Designing an antibody against a mycoredoxin

The surface that this antibody Fv covered on mycoredoxin from Chloroflexota comprised a loop bearing a tyrosine and a tryptophan, the helix that follows it with its arginines and lysine, and some acidic residues nearby. All structures and binding outcomes described here came from computer prediction, and none was measured.

Target sequence: MKNNITIYGAYWCPDCRRSKRFLSEYQIAYNWIDIEQDDEARAYVEKLNHGKRIIPTITFGDGSFLVEPSNAELAKKLNLATQDAHSFHDVTIIGAGRPG

Starting antibody: VH: EVKLHQSGAELVNPGASVKISCKAPGYISTKSSMEWVKQRPGHGLEWIGEIEMSKGIINYNEKFKDKATFTADTSSNTAYMQLSSLTSDDSAVYYCAKLAEGYWGQGTTVTVSS VL: DIELTQSPSSMYASLGERVTITCKASQDILDYFNWFQQKPGKSPKTLIYHANRLMDGVPSRFSGSGSGQDYSLIISSLEFEDMGIYYCLQALITPFTFGGGTKLELK

A model of the two together, with the target as the first chain:
């Protein structure tokens, strides 16, 4: 179920860091693939994004994917799995990173 | 060697402001964050905050949110940090860095005269 | 804030000796972890990024290991130019934080 989540990204990417942190804090299992170290993964990300290398690209077991999702978008997607949406720890973190 | 180039040393009066520039070569991406770091003699290093230059997203360390203001000019690949209302506690070496990528500027010494 | 506890704070070592410096994070930082060196009057120089990746131009005698909360920097055979202060850094959770440093001196 949740073992089917894969984050394609790079460690320098702020949005990748945020999504990894969100999933880890809610103890949601995921696979991490660094596209800077994996040419096939990089090509796959480009295929999903119409030739553009956009990260994070997060794939799910149902064959769907999200591109550069917010924590709120991830929470909505994962509401199919387990998480209580009113626990907004990651939303609070986003607010701390952006005034207002 | 040094990938990021900072503006020169500043000697300033208490209460003044200073603006430090940090220029990255054009081949360095604006998609990653530019970080700012303070180092005082005998103290450790302190992260001031970061700016994602291409998106303009800024994240300040709470300790510095009333001291530092970040701006950027993506066309010249240059980030700026303004330090305001300077006191002797602001005398330090300030670095820009792309911490995730491991790049550091050469440092800018700010000395606040008494 | 994430605390990084770096050990030792200072040490003496002989040329050719294997040196290990450790850093413990107060919580899991998902390998968002760097090691850098600073010599007096100089800017920092990154040695290891993302826990175990060697920065271009850094000698292969340097390596990083660890995951989760526990990270190590290893110098397999100490050389004279390795004297200086070593720092760890976490770059997962803002504010990003630094270890207290390890001053490495020739014995």
């Amino acid at each position: 179920m949740k073992n089917n989540i894969t984050i394609y990204g790079a460690y320098w990417c702020p949005d990748c860091r945020r999504s990894k942190r969100f999933l880890s804090e809610y103890q949601i299992a995921y696979n991490w693939i660094d596209i800077e170290q994996d040419d096939e993964a990089r090509a796959y990300v480009e295929k999903l994004n119409h030739g553009k290398r956009i990260i994070p690209t997060i794939t799910f077991g149902d064959g769907s994917f999200l591109v550069e999702p917010s924590n709120a978008e991830l929470a909505k997607k994962l509401n199919l799995a387990t998480q209580d949406a009113h626990s907004f720890h990651d939303v609070t973190i986003i607010g701390a990173g952006r005034p207002g | 060697e040094v990938k990021l180039h900072q503006s020169g040393a500043e000697l300033v009066n208490p209460g003044a402001s200073v603006k430090i520039s940090c220029k990255a070569p054009g081949y360095i991406s604006t998609k990653s964050s530019m970080e700012w770091v303070k180092q005082r003699p005998g103290h450790g290093l302190e992260w001031i905050g970061e700016i994602e230059m291409s998106k303009g997203i800024i994240n300040y360390n709470e300790k510095f949110k009333d001291k530092a203001t970040f701006t950027a000019d993506t066309s010249s690949n240059t980030a700026y940090m303004q330090l305001s209302s300077l006191t002797s506690d602001d005398s330090a070496v300030y670095y820009c860095a792309k911490l995730a990528e491991g790049y550091w500027g050469q440092g800018t010494t700010v000395t606040v005269s008494s | 804030d994430i605390e990084l506890t770096q050990s030792p704070s200072s040490m003496y070592a002989s040329l050719g000796e294997r040196v290990t410096i450790t850093c413990k994070a107060s919580q899991d930082i998902l390998d968002y972890f760097n090691w850098f060196q600073q010599k007096p009057g100089k800017s920092p120089k990154t040695l290891i990024y993302h826990a175990n990746r060697l920065m271009d131009g850094v000698p292969s005698r340097f390596s990083g290991s660890g995951s989760g909360q526990d990270y190590s920097l290893i110098i397999s055979s100490l050389e004279f130019e390795d004297m200086g202060i070593y720092y760890c850094l976490q770059a997962l959770i803002t504010p990003f934080t630094f270890g207290g440093g390890t001053k490495l001196e020739l014995k």

Residues were numbered sequentially along each chain, without an antibody numbering scheme, and those called heavy or light belong to the binder. At the start, heavy-chain loops lay against target Trp12 and Pro14, while the light chain covered target Tyr11, Arg17, Lys20 and Arg21. Each round mutated the incumbent, the best design up to that point, and was compared with it.

Round 1 made heavy Leu99Asp, in CDR-H3, and predicted binding stayed about the same. The leucine had made no steady contact, whereas the aspartate rested against target Trp12. However, heavy Glu101 left that tryptophan and light Leu30 left target Lys20, so gains and losses may have cancelled. The starting design remained the incumbent.

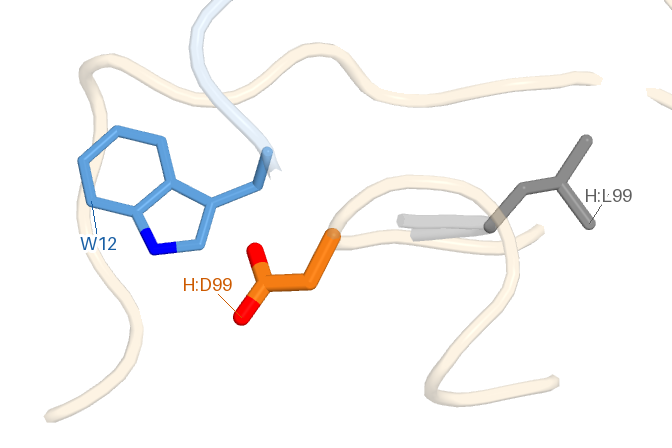
Heavy Leu99Asp beside target Trp12, with the old binder laid onto the new pose, the old side chain gray, the new one orange and the target blue. The close-ups each come from a single predicted structure, whose polar contacts are dashed; the text follows the consensus of the predictions, so the two can differ.

Round 2 combined light Tyr32Glu, Arg53Thr and Leu92Tyr, which were predicted to weaken binding greatly. Light Tyr32 had lain against target Tyr11, Arg17 and Lys20, light Arg53 had paired with target Asp34, and light Leu92 had touched target Arg17 and hydrogen-bonded to it through the backbone. The variant had no reliable pose, so the damage could not be traced to any one mutation.

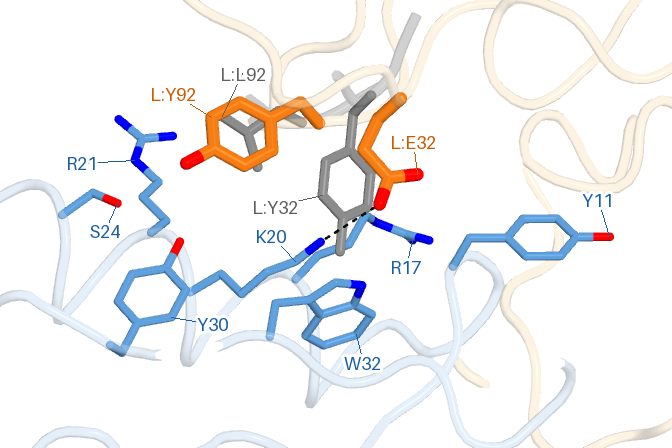
Light Tyr32Glu and Leu92Tyr with target Tyr11, Arg17, Lys20 and Arg21.

In round 3, heavy Ser33Thr and Leu99Asp with light Phe33Leu were predicted to strengthen binding. Heavy Thr33, in CDR-H1, grazed target Pro14 as the serine had, heavy Asp99 again met target Trp12, and light Leu33, in CDR-L1, brushed target Tyr11, with which the phenylalanine had made no steady contact. Heavy Lys31 gained salt bridges to target Asp15 and Glu68, although heavy Glu50 lost its bridge to target Arg17. Since the aspartate alone had been neutral, the gain presumably needed at least one of its companions. This design became the incumbent.

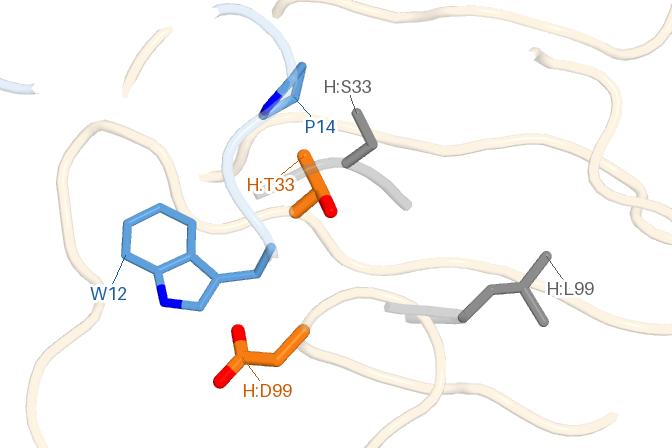
Heavy Ser33Thr and Leu99Asp with target Trp12 and Pro14.

Round 4 brought heavy Lys31Ser and Asp99Ile together with light Leu92Asp, and left predicted binding essentially unchanged. Heavy Ser31 still touched target Trp12 but gave up the lysine's salt bridges, and heavy Ile99 made no steady contact. Meanwhile light Asp92 paired with target Arg21, heavy Glu50 with target Arg17, and heavy Lys55 with target Asp15. One set of charge pairs seemed to have replaced another, and the incumbent stayed.

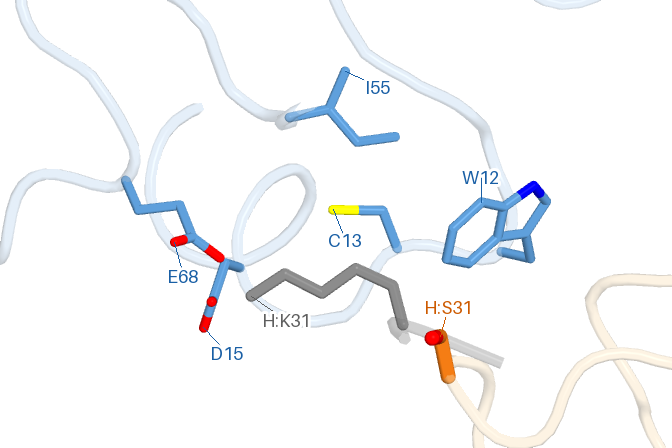
Heavy Lys31Ser with target Trp12, Cys13, Asp15 and Glu68.

Light Leu92Val, the CDR-L3 mutation of round 5, was predicted to weaken binding. The backbone hydrogen bond moved from target Arg17 to Arg21, though the valine did lie against the former. The pose shifted, and heavy Lys31 lost its salt bridges while others formed. Valine branches close to the backbone, which may have changed how this loop sat on the helix.

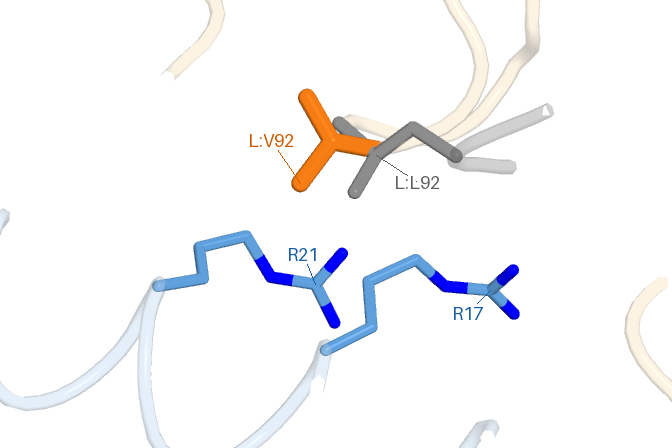
Light Leu92Val with target Arg17 and Arg21.

Round 6 tested heavy Asp99Gly, and a large weakening of binding was predicted. The contact with target Trp12 vanished, heavy Lys31 parted from target Asp15, and light Phe96 left target Arg17. The missing tryptophan contact was unlikely to be the whole explanation, since leucine and isoleucine had lacked it too and been tolerated. More plausibly, glycine made CDR-H3 too flexible to support its neighbours.

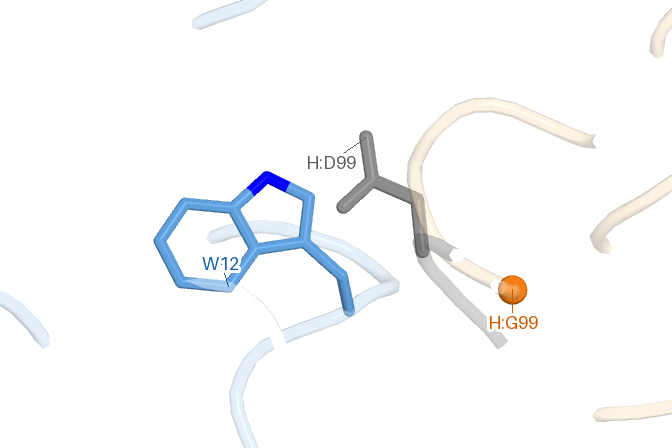
Heavy Asp99Gly beside target Trp12.

Round 7 made light Leu92Asp by itself, with no appreciable change in predicted binding. The aspartate preserved the backbone hydrogen bond to target Arg17 and added a salt bridge to target Arg21. An acid suits this basic helix, but exposed charges give up favorable contacts with water when they pair, which may explain the lack of profit. The leucine was retained.

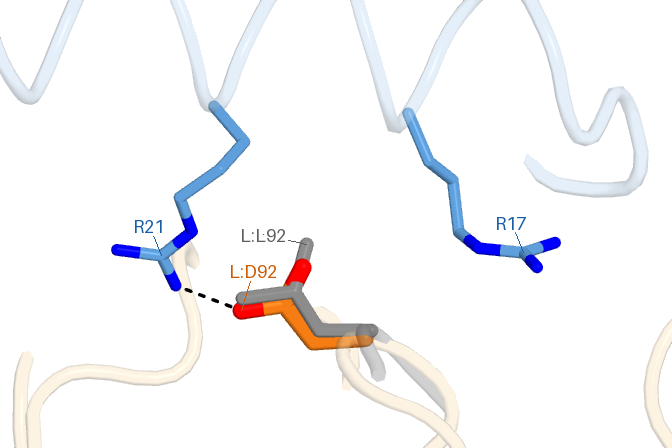
Light Leu92Asp with target Arg17 and Arg21.

In round 8, heavy Glu101Ala was predicted to strengthen binding. Neither the incumbent's glutamate nor the alanine made steady contact with the target from this CDR-H3 position. Elsewhere, heavy Ala100 settled against target Trp12, heavy Glu52 met target Pro14, and heavy Glu50 regained its salt bridge to target Arg17. The effect was probably indirect, with the loop seating better once an idle charge was gone. The variant became the incumbent.

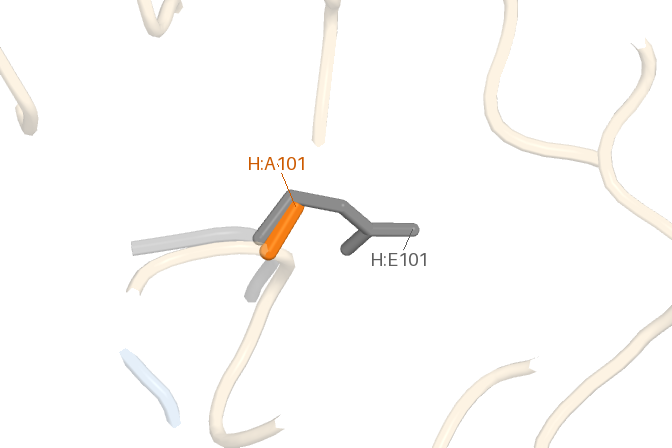
Heavy Glu101Ala, with no target residue close enough to be drawn.

Round 9 introduced heavy Glu52Trp, in CDR-H2, and the prediction was for stronger binding. Where the glutamate had touched only target Pro14, the tryptophan spread across target Trp12, Cys13, Pro14 and Asp15. Heavy Thr33 also reached target Trp12. A broad ring suits this largely nonpolar patch, and it apparently outweighed the loss of light Tyr49's hydrogen bond to target Gln37 and the approach of heavy Asp99 to the like-charged target Glu36. This design took over as incumbent.

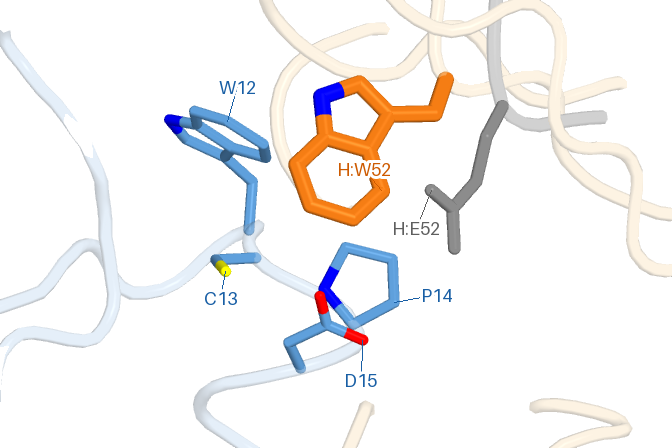
Heavy Glu52Trp with target Trp12, Cys13, Pro14 and Asp15.

For light Ala91Gln in round 10, weaker binding was predicted. Both residues only skimmed target Tyr11 and Arg17 from CDR-L3, while heavy Trp52 lost touch with target Cys13. These contacts explained little, though the longer side chain may have been hard to accommodate.

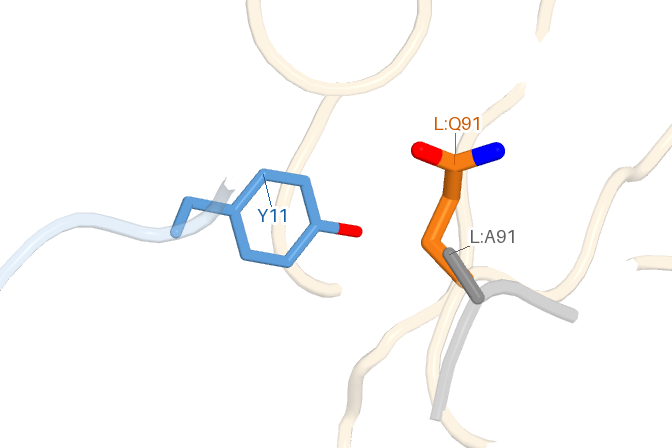
Light Ala91Gln beside target Tyr11.

Round 11 made the framework mutation light Tyr49Phe, and predicted binding held roughly level. Either ring lay against target Tyr11, and in the variant light Arg53 also touched target Gln37. The hydroxyl thus appeared dispensable, but removing it offered no advantage and the incumbent stood.

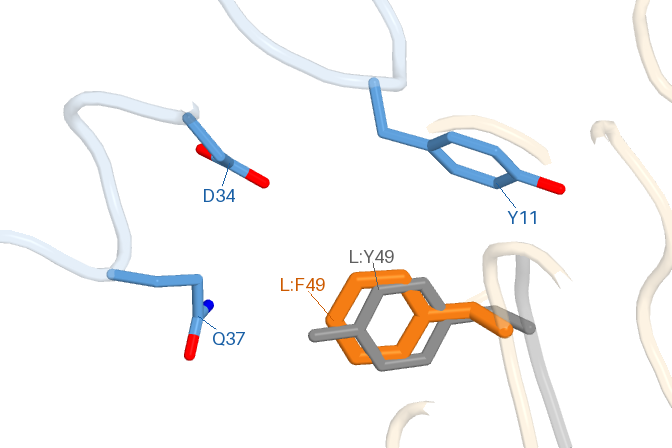
Light Tyr49Phe with target Tyr11, Asp34 and Gln37.

Round 12 combined light Leu33Tyr, Asn34Leu and Ala91Val, and was predicted to weaken binding. In the incumbent, target Tyr11 had hydrogen-bonded with light Asn34 and made backbone hydrogen bonds with light Leu33 and His50. All these disappeared, as did its contact with heavy Ala100, and light Val91 merely grazed target Arg17. Leucine cannot replace an amide's hydrogen bonding, but any of the three larger or greasier residues could have disturbed the site.

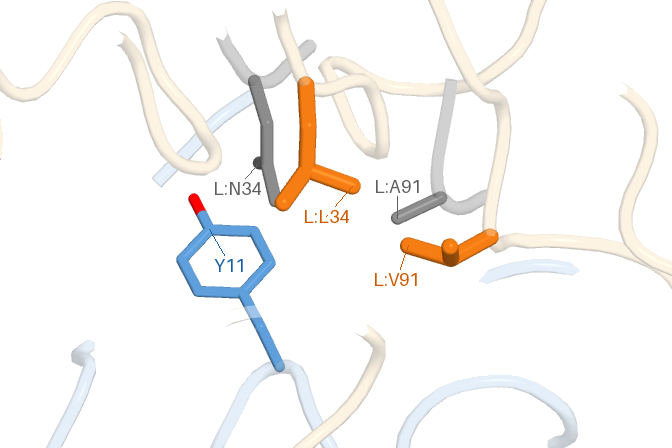
Light Ala91Val and Asn34Leu beside target Tyr11.

In round 13, heavy Thr33Asn with light Ala91Lys and Leu92Tyr gave a prediction of much weaker binding. No trustworthy pose emerged. The threonine had rested on target Trp12 and Pro14, so a more polar residue may have fitted poorly, and the lysine put a positive charge at a position near target Arg17. Neither idea could be separated from the effect of the tyrosine.

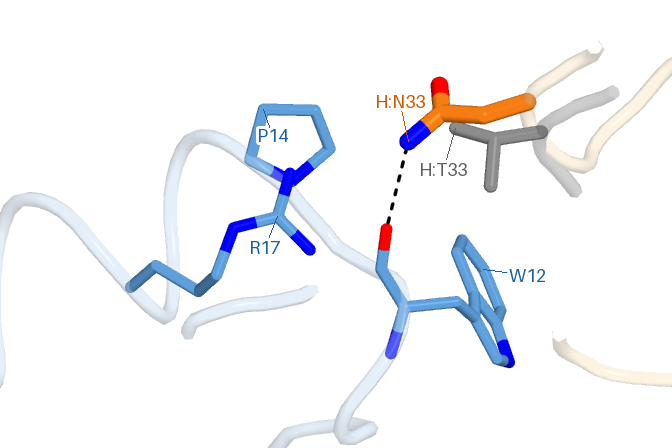
Heavy Thr33Asn with target Trp12, Pro14 and Arg17.

Light Tyr32Asn, in round 14, made little difference to predicted binding. The asparagine no longer lay against target Arg17 and Lys20, but it kept the contact with target Tyr11 and the hydrogen bond to Lys20. Light Leu92 moved against target Arg17, perhaps compensating. An aromatic ring was evidently not essential at this CDR-L1 position, though the incumbent kept it.

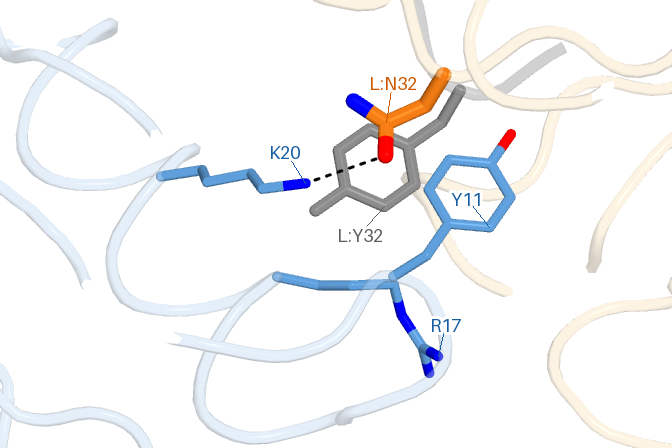
Light Tyr32Asn with target Tyr11, Arg17 and Lys20.

Round 15 joined heavy Lys55Arg to light Tyr32Arg and Leu92Tyr, and binding was predicted to weaken sharply. The complex could not be placed with confidence. Heavy Lys55 had paired with target Glu68, which arginine could in principle also do. An arginine at light 32, however, would face target Arg17 and Lys20, making repulsion one possible cause.

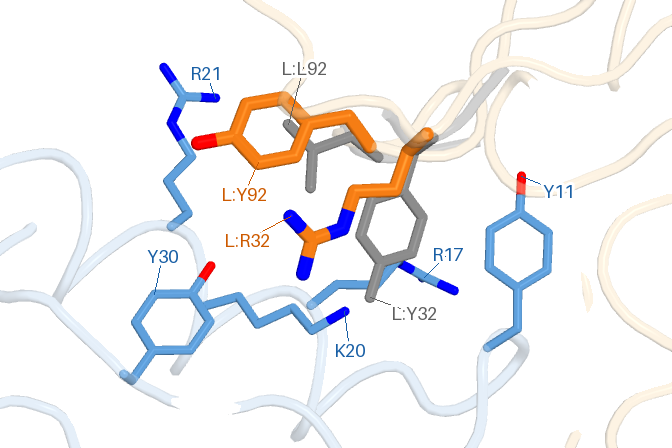
Light Tyr32Arg and Leu92Tyr, laid onto the earlier design's pose, with target Tyr11, Arg17, Lys20 and Arg21.

Round 16 tried heavy Ala100Tyr with light Tyr32Gly and Leu92Tyr, which were predicted to weaken binding severely. The pose was again uncertain. Heavy Ala100 had nestled against target Tyr11 and Trp12, where a ring might not fit, and glycine removed the side chain that had bonded to target Lys20. Every variant carrying light Leu92Tyr had fared this badly, which made it a suspect, but it was never tested alone.

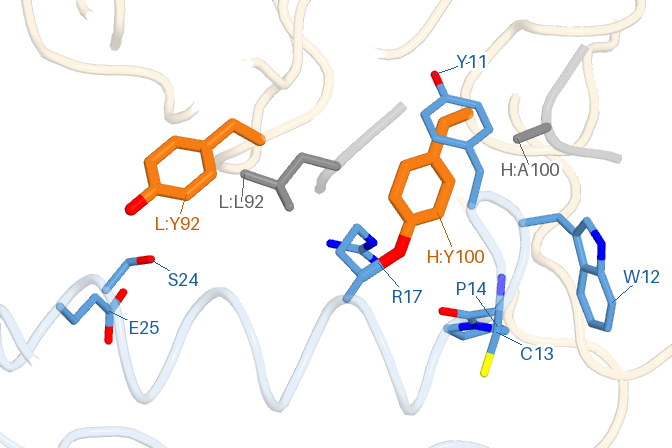
Heavy Ala100Tyr and light Leu92Tyr with target Tyr11, Trp12, Pro14 and Arg17.

In round 17, light Leu30Val, Asn34Val and Leu92Arg were predicted to weaken binding by a wide margin, and yielded no dependable pose. Light Leu30 had covered target Lys20, Arg21 and Ser24, and light Asn34 had bonded to target Tyr11. Shorter reach, a lost hydrogen bond and a positive charge beside the basic helix were all plausible causes.

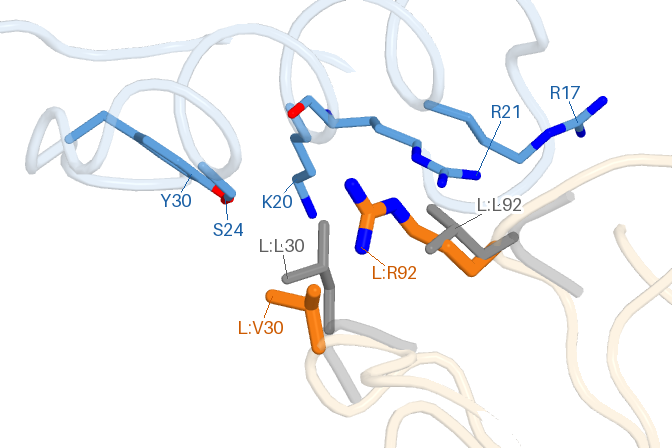
Light Leu30Val and Leu92Arg, laid onto the earlier design's pose, with target Arg17, Lys20, Arg21 and Ser24.

Round 18 made heavy Trp52Gln, for which the prediction was weaker binding. Of the tryptophan's contacts, glutamine kept only target Pro14. Heavy Ser32 and Thr33 left target Trp12, and heavy Ser29 and Lys31 took their place. Since the uncharged glutamine, like glutamate, fell short of tryptophan, the benefit in round 9 probably came from the ring's broad surface rather than simply from removing a charge.

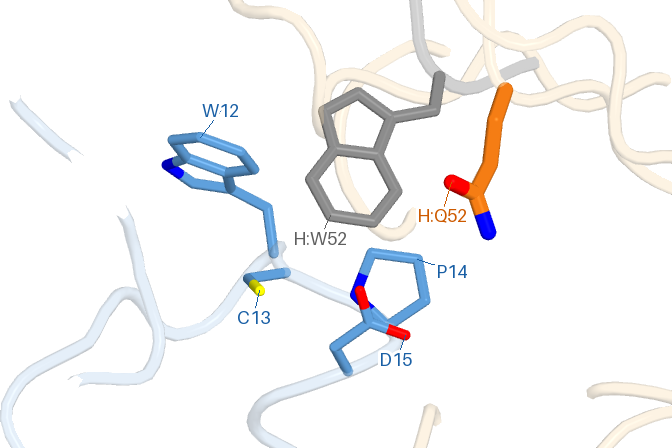
Heavy Trp52Gln with target Trp12, Cys13, Pro14 and Asp15.

The best design overall was therefore that of round 9, carrying heavy Ser33Thr, Glu52Trp, Leu99Asp and Glu101Ala and light Phe33Leu. It was predicted to bind far more strongly than the starting antibody, and its interface was modelled with confidence.

Final antibody: VH: EVKLHQSGAELVNPGASVKISCKAPGYISTKSTMEWVKQRPGHGLEWIGEIWMSKGIINYNEKFKDKATFTADTSSNTAYMQLSSLTSDDSAVYYCAKDAAGYWGQGTTVTVSS VL: DIELTQSPSSMYASLGERVTITCKASQDILDYLNWFQQKPGKSPKTLIYHANRLMDGVPSRFSGSGSGQDYSLIISSLEFEDMGIYYCLQALITPFTFGGGTKLELK

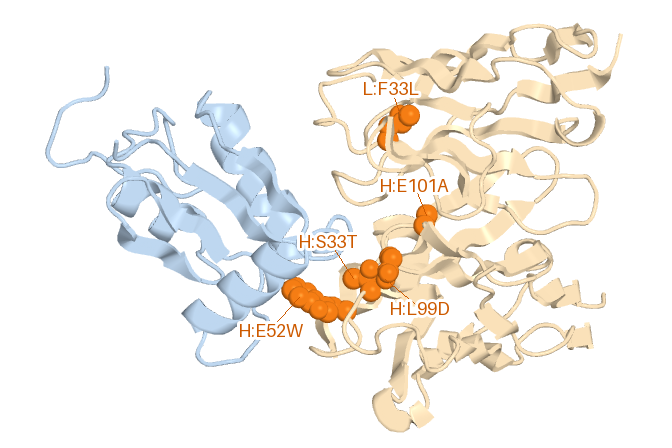
The whole final complex, with the target pale blue, the binder pale orange and the side chains that differ from the start as orange spheres.

Taken together, the predictions favored enclosing the target's aromatic loop. That meant a large ring at heavy 52 over target Trp12 through Asp15, with the small heavy Thr33 and Ala100 alongside, a real side chain at heavy 99, and alanine in preference to glutamate at heavy 101. Target Tyr11 was served by an aromatic residue at light 49 and by hydrogen bonds, including that of light Asn34. Along the basic helix, the predictions favored tyrosine or asparagine at light 32, and leucine or aspartate at light 92 with the backbone bond to target Arg17 intact. Heavy Glu50 and Lys55 paired with target Arg17 and Glu68, but an added salt bridge did not guarantee a gain.

The substitutions the predictions argued against directly were glycine at heavy 99, glutamine at heavy 52 or light 91, and valine at light 92. Tyrosine at light 92, positive residues facing the helix and nonpolar replacements for light Asn34 also looked best avoided, although that evidence came only from combined mutations.